The target is the integrase of Orientia tsutsugamushi, possibly a single domain of it: MPVKVFKFTQSALNEIKVPTKEEKIIKCRDIIERNLLWIISYTGFRRFYLGINIGGIYYKIKIGDSPDLTVAKARKKREEA

The starting nanobody, numbered sequentially like the target, is: QVQLVESGGGLVQAGGSLRLSCAASGFTVNTGLMRWYRQAPGKEREWVAAIVPNTDQTYYADSVKGRFTISRDNAKNTVYLQMNSLKPEDTAVYYCNVVFYKDFWGSTDYWGQGTQVTVSA

Backbone model:
């Protein structure tokens, strides 16, 4: 599945349709905070992650579920990590 | 070796225009997420504009939308920021940035040295 790269907003994320079982997941990447990622699965979870580089190794860190964690707060969690 | 060199900054009166250039080497500009940031004295660096690789889709901060235009010239391997209707609050050092994605989880970025834009009242 292609990765979607765009400016994250609550409305933009809300408009992404739940993928089919055949599609499995849709992966999204914020253009403002390059480490901020968002995934929606065919089972219905919508989740923010950070991709962080420590010592040349990239780590996947779950930081919260959408919509309870807003885009603005997700970007701020990147600053704290 | 990736390098970004900004130019085109200067002193301009409010209402005026400037075009910033970001000359790239070590990669072709259509392969990276090209971005402009700015930093005013005593403030945090803030995002201004982005152009997505290959698709040419553009995005802008609300404070500059309608006034600034990001563009890409692949033949010159250069990204531009056309700044119109400049205001004193646009005064800042403007930085060019590129993001490369290793995979969905990984990315890296590179920064230019910046170019000063000063907008007088």
């Amino acid at each position: 599945m292609p990765v979607k790269v765009f400016k994250f907003t609550q409305s933009a994320l809300n408009e992404i349709k739940v993928p089919t079982k055949e599609e499995k997941i849709i992966k999204c990447r914020d253009i403002i905070e390059r480490n901020l990622l968002w995934i929606i699965s065919y089972t219905g979870f919508r989740r923010f992650y950070l991709g962080i580089n420590i010592g040349g190794i990239y780590y996947k860190i779950k930081i919260g579920d959408s919509p309870d964690l807003t885009v603005a707060k997700a970007r701020k969690k990147r600053e704290e990590a | 070796q990736v390098q970004l060199v900004e130019s085109g900054g200067g002193l301009v009166q409010a209402g005026g225009s400037l075009r910033l250039s970001c000359a790239a080497s070590g990669f072709t500009v259509n392969t990276g997420l090209m971005r402009w940031y700015r930093q005013a004295p005593g403030k945090e660096r803030e995002w201004v504009a982005a152009i997505v690789p290959n698709t040419d889709q553009t995005y802008y901060a609300d404070s500059v939308k309608g006034r600034f235009t990001i563009s890409r010239d692949n033949a010159k391997n250069t990204v531009y920021l056309q700044m119109n209707s400049l205001k004193p609050e646009d005064t800042a050092v403007y930085y060019c940035n590129v993001v490369f994605y290793k995979d969905f989880w990984g990315s890296t970025d590179y920064w230019g040295q910046g170019t000063q834009v000063t907008v007088s009242a």

Structures and binding changes alike are computed rather than measured, reflecting how a structure prediction model judges each variant's interface.

## Mutant 1: F104W

F104W, in the binder's CDR3, raises predicted affinity. The phenylalanine lies against target strand residues V3, K27, C28, L37 and I39. Tryptophan gives up V3 and C28, reaches K60, and keeps the other contacts, including a backbone hydrogen bond to target R29. Next door, binder W105 leaves target I39 and Y49 and forms hydrogen bonds with R29 and Y58, while binder Y101 bonds to the backbone of target D30. The larger ring probably suits this surface of aliphatic and lysine side chains, and may seat the loop better. This mutant becomes the reference.

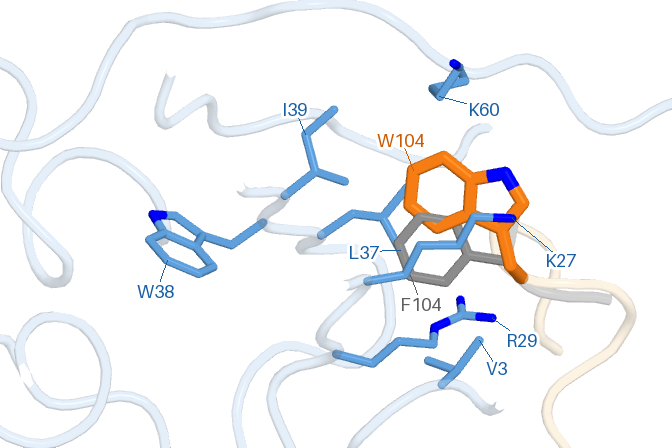
F104W among target K27, R29, L37, I39 and K60, with the old side chain gray, the new one orange and target residues blue. Each close-up shows one of several predicted models, with close polar atoms joined by dashes; the discussion ignores those that don't recur across predictions.

## Mutant 2: W105I

With W105I, also in CDR3, predicted affinity is far lower. The tryptophan rests on target L37, Y58, Y59 and K60 and hydrogen-bonds to R29 and Y58. The mutant cannot be placed reliably, perhaps because a short, branched side chain cannot span that patch. The reference stays.

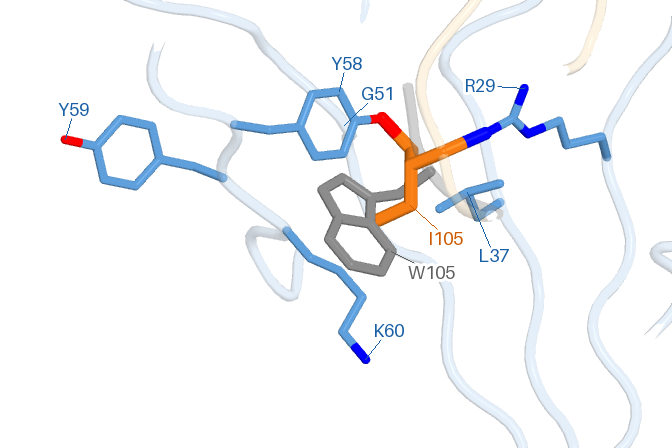
W105I beside target R29, L37, Y58, Y59 and K60.

## Mutant 3: Y59I/V99N

Y59I/V99N lowers predicted affinity sharply and is dropped. In CDR2, binder Y59 covers target F6, K7 and I31, while V99 in CDR3 leans on target R34. The mutations remove an aromatic ring and make a nonpolar contact polar. No dependable binding mode emerges, and either could be responsible.

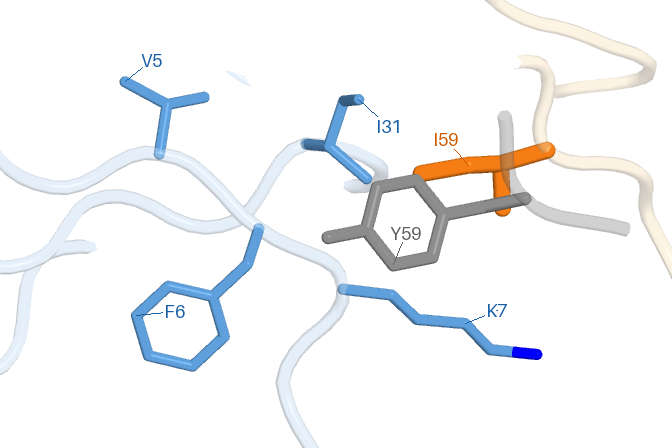
Y59I near target V5, F6, K7 and I31.

## Mutant 4: G106K

Predicted affinity is higher with G106K. This CDR3 glycine offers only a backbone hydrogen bond to target R29. Lysine keeps it and lays its long side chain against target Y58, although hydrogen bonds from binder Y101, D103 and W105 are lost. The added packing plausibly outweighs those losses. The reference is now F104W/G106K.

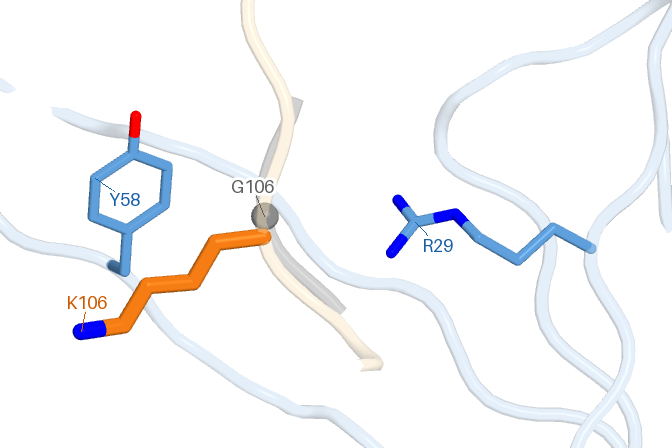
G106K with target R29 and Y58.

## Mutant 5: Q57T

Q57T leaves predicted affinity essentially unchanged. Neither glutamine nor threonine makes a lasting target contact from this CDR2 position, which fits the neutral result. The reference keeps Q57.

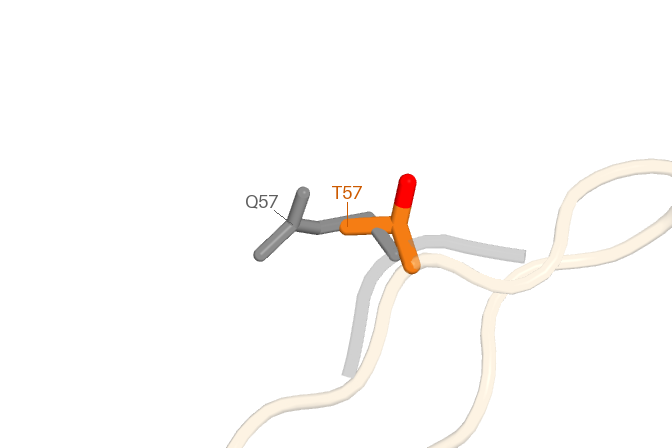
Q57T, with no target residue close enough to draw.

## Mutant 6: D103W

D103W brings a large fall in predicted affinity. Both the aspartate and the tryptophan only graze target R29, and binder S107 even gains a hydrogen bond to target N35, so the contacts do not explain the result. A bulky ring may disturb the shape of CDR3. D103 stays.

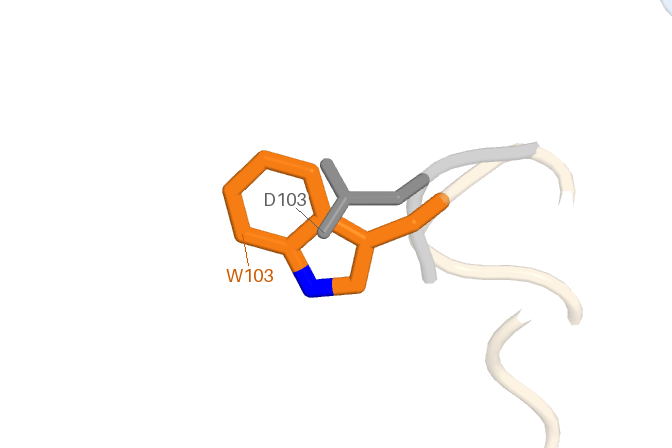
D103W, shown without target residues because none lies near enough.

## Mutant 7: V52Y

For V52Y, in CDR2, predicted affinity is much lower. The valine just brushes target V5 and I31, and with tyrosine the modelled complex becomes uncertain. What looks like room for more packing may be too tight for an aromatic ring. The mutation is discarded.

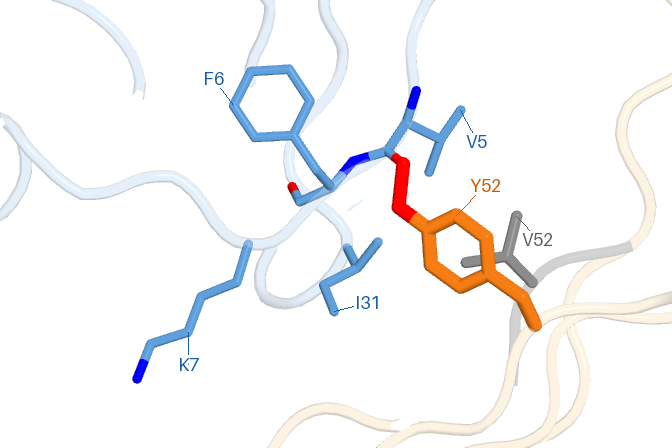
V52Y facing target V5, F6, K7 and I31.

## Mutant 8: K102R/S107K

The CDR3 pair K102R/S107K gives far lower predicted affinity and is not kept. Binder K102 has only a glancing contact with target Y58, whereas S107 hydrogen-bonds to target R34 and Y58. The mutant has no reliable placement. Replacing a small hydroxyl with a long cation beside R34 is a plausible cause, but K102R cannot be excluded.

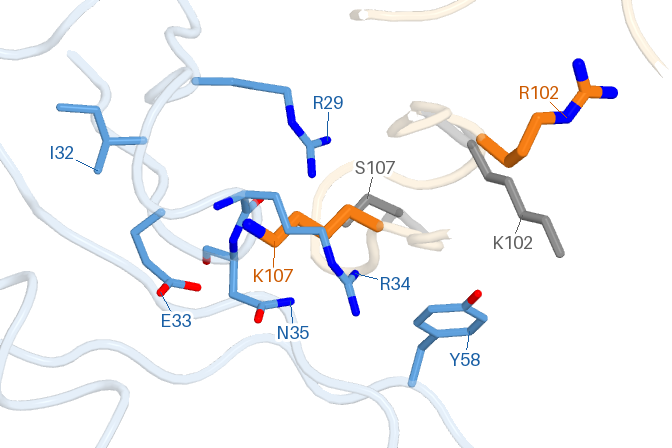
K102R/S107K laid onto the reference pose, with target R29, R34, N35 and Y58.

## Mutant 9: V99G

V99G cuts predicted affinity steeply. Glycine loses the valine's contact with target R34. Binder R35 now sits against that arginine, bringing like charges together, and loses its hydrogen bond to the backbone of target I32. Binder K106 and S107 also lose backbone bonds, and a new bond from T108 to target Y58 does not appear to compensate. The valine seems to support the arrangement around R34, and it stays.

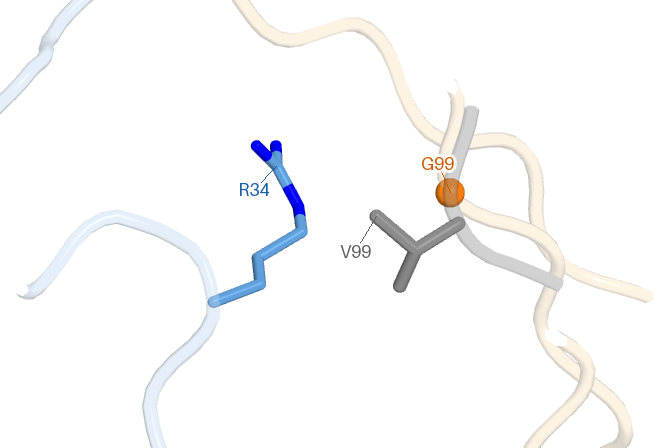
V99G next to target R34.

## Mutant 10: W104F

The reversion W104F lowers predicted affinity. Phenylalanine regains target V3 and C28 but lets go of K60, and binder W105 shifts from target Y59 back toward I39 and Y49. This agrees with the first mutant, now with K106 present: tryptophan seems the better fit, partly through how it positions its neighbor. W104 is retained.

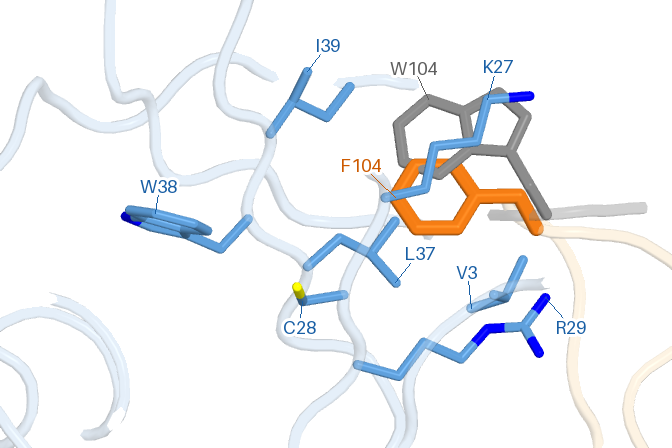
W104F among target V3, K27, C28, R29, L37 and I39.

## Mutant 11: D109N

Predicted affinity drops a long way with D109N. This CDR3 aspartate lies against target R34 and forms a salt bridge with it. Asparagine is nearly the same shape but neutral, and the mutant finds no convincing position on the target, which suggests that the charge matters. The reference is unchanged.

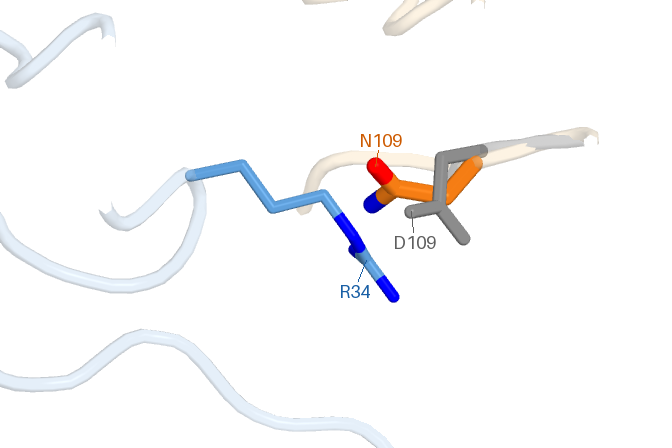
D109N laid onto the reference pose beside target R34.

## Mutant 12: W105F/K106E

W105F/K106E has much lower predicted affinity and is set aside. Phenylalanine keeps target Y58, Y59 and K60 but no longer reaches L37. Glutamate preserves the lysine's contact with target Y58 and its backbone bond to R29. The smaller ring, the reversed charge or both could account for the drop.

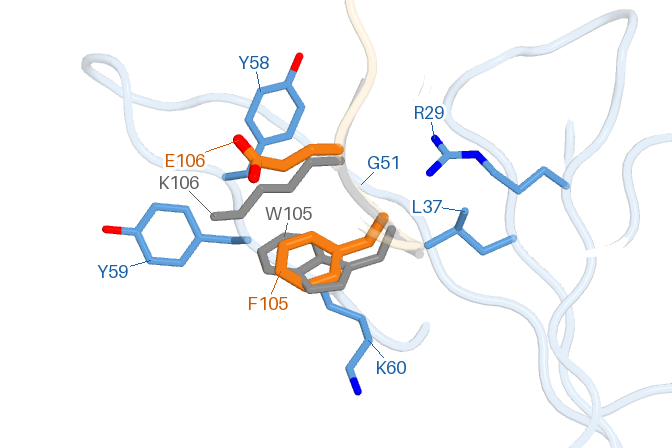
W105F/K106E with target R29, L37, Y58, Y59 and K60.

## Mutant 13: L33W/Y101N

With L33W/Y101N, predicted affinity falls heavily. Binder L33, in CDR1, meets target I31, and Y101, in CDR3, rests on target V5 and R29. One mutation adds bulk at an existing hydrophobic contact and the other removes a ring. The resulting complex is too uncertain to interpret, and neither mutation is carried forward.

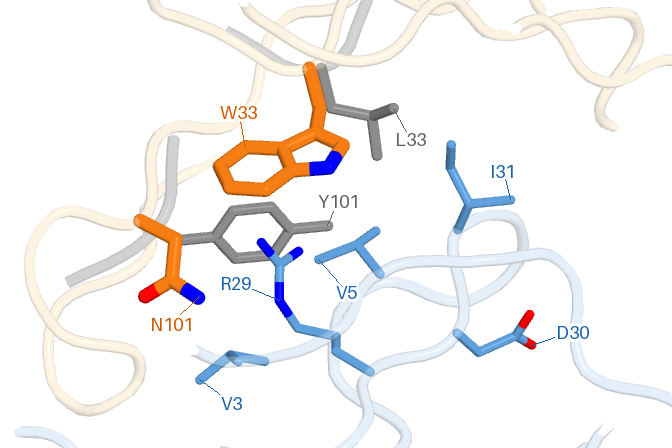
L33W/Y101N near target V3, V5, R29, D30 and I31.

## Mutant 14: R35D/K106L

R35D/K106L leaves predicted affinity far below the reference. Binder R35, in CDR1, hydrogen-bonds to the backbone of target I31 and I32. Aspartate trades these bonds for a salt bridge with target R34, and nearby binder L33, Y37 and W47 lose contacts with I31, I32 and K7, respectively. Leucine at 106 still touches target Y58 but lacks the backbone bond to R29. A weaker hold on the target's I31–I32 loop may be the cause, though the mutations cannot be separated. Both are dropped.

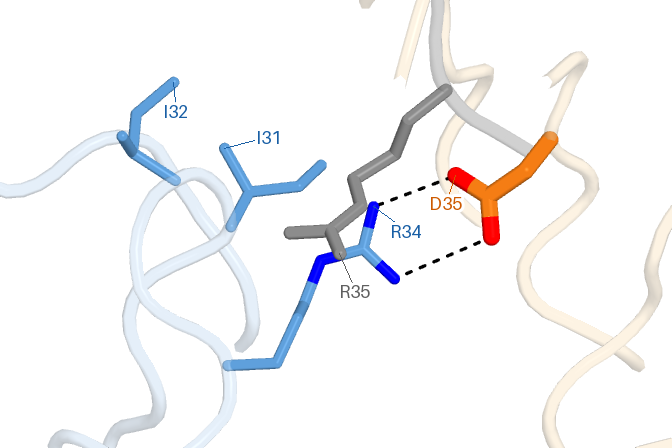
R35D with target I31, I32 and R34.

## Mutant 15: W105I

W105I, now in the presence of K106, makes predicted affinity far lower. This time there is a pose to inspect: isoleucine touches target Y58 and K60 and makes a backbone bond to R29, but loses L37 and Y59. Every smaller replacement tried here is consistent with a need for tryptophan's broad ring. W105 stays.

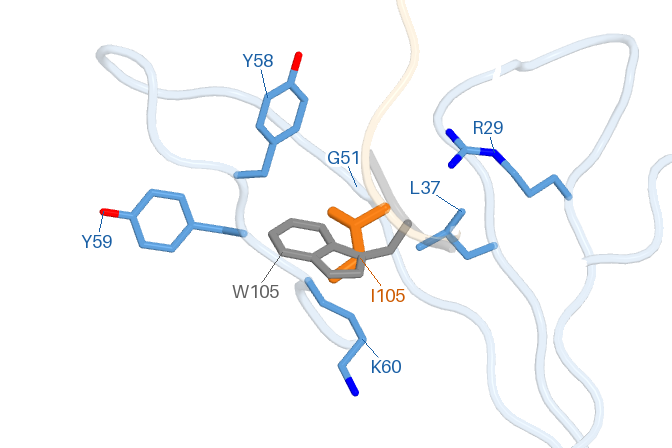
W105I against target R29, L37, Y58, Y59 and K60.

## Mutant 16: N30S/F100L

N30S/F100L, in CDR1 and CDR3, gives higher predicted affinity. Neither position has a steady target contact before or after. Elsewhere, binder V52 settles onto target V5, D103 regains its backbone bond to R29, and binder K65 is no longer near the like charge of target K7. Contacts from binder W47 to target I31 and from Y60 to K7 are lost. The benefit is presumably indirect and cannot be assigned to either mutation. Both join the reference.

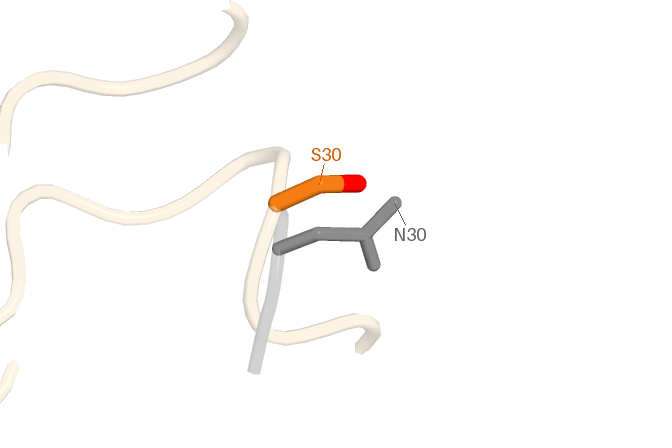
N30S, with no target residue near enough to be drawn.

## Mutant 17: Y101R

Y101R reduces predicted affinity greatly. The tyrosine lies against target R29, and with arginine there is no trustworthy pose. Losing the ring may be enough, and a positive charge beside R29 could add repulsion. The reference stands.

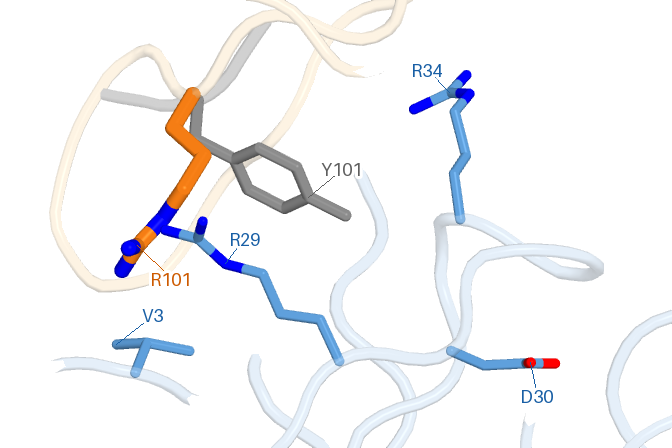
Y101R laid onto the reference pose, with target V3, R29, D30 and R34.

## Mutant 18: Y59I

On its own, Y59I gives much lower predicted affinity. Isoleucine keeps target I31 but loses F6 and K7, and binder W47 also loses K7, while binder K102 and T108 pick up target Y58. The tyrosine's reach seems to be needed here, so this mutation may have been sufficient to explain the Y59I/V99N result. Binder Y59 is kept.

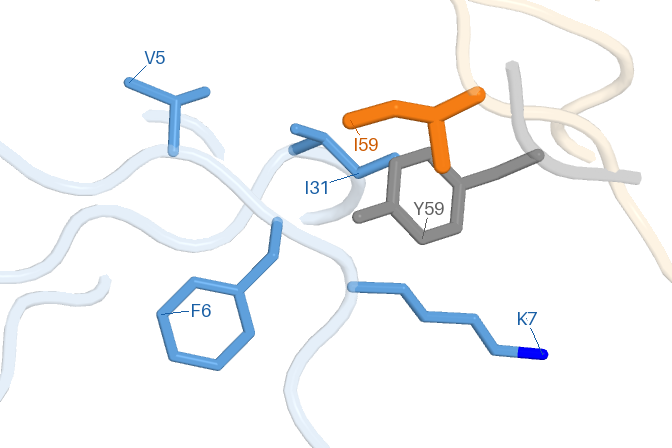
Y59I beside target V5, F6, K7 and I31.

## Mutant 19: Y101D

Predicted affinity is far lower with Y101D. Aspartate replaces the ring's packing against target R29 with a salt bridge, while binder V52 loses target V5, D103 loses its bond to R29, and K65 again approaches target K7. Since either charge at 101 lowers predicted affinity, the aromatic ring probably matters more than charge pairing. The mutation is not adopted.

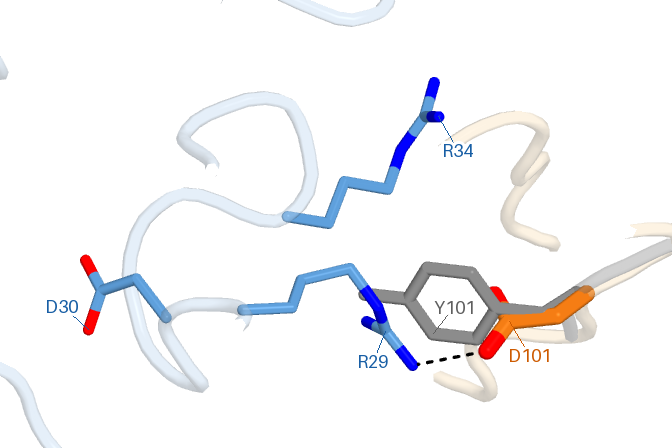
Y101D with target R29, D30 and R34.

## The resulting design

The best design is N30S/F100L/F104W/G106K, with a confidently modelled interface and far higher predicted affinity than the start: QVQLVESGGGLVQAGGSLRLSCAASGFTVSTGLMRWYRQAPGKEREWVAAIVPNTDQTYYADSVKGRFTISRDNAKNTVYLQMNSLKPEDTAVYYCNVVLYKDWWKSTDYWGQGTQVTVSA

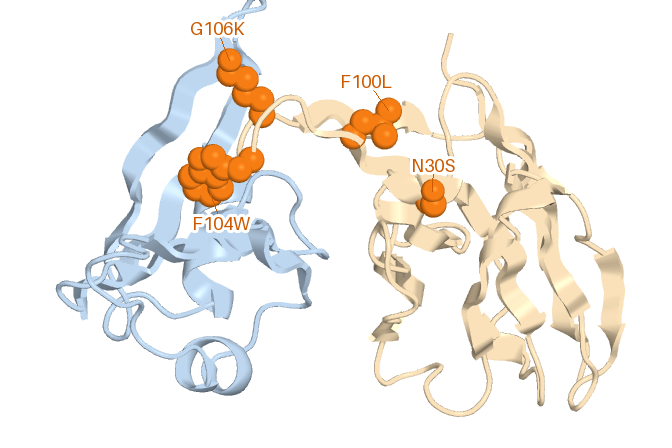
The final complex, with the target pale blue, the binder pale orange and side chains that differ from the start as orange spheres.

## What this target wants

The predictions favor large aromatic side chains in CDR3 over the target's strands: W104 across V3, K27, L37 and I39, W105 across L37, Y58, Y59 and K60, and Y101 against R29. Backbone hydrogen bonds from binder D103 and W104 to R29 accompany this packing. At 106, lysine resting on target Y58 is preferred to glycine.

Around target R34, they favor an acid at binder 109 and a compact nonpolar side chain at 99, with S107 supplying hydrogen bonds. Binder Y59 is favored as an aromatic cover for target F6, K7 and I31. Binder R35 and Y37 bond to the backbone of the I31–I32 loop, with L33 and W47 packing alongside, although these residues and S107 are never changed alone.

The predictions argue against shrinking the aromatics at binder 59, 101, 104 and 105, removing the side chain at 99, neutralizing D109, or adding bulky rings at 52 and 103. They also disfavor giving up ring packing for a salt bridge at 101. Positions away from the target can still matter, as N30S/F100L suggests, but the favored direct changes add side-chain surface in CDR3 while preserving the hold on target R29, R34 and the I31–I32 loop.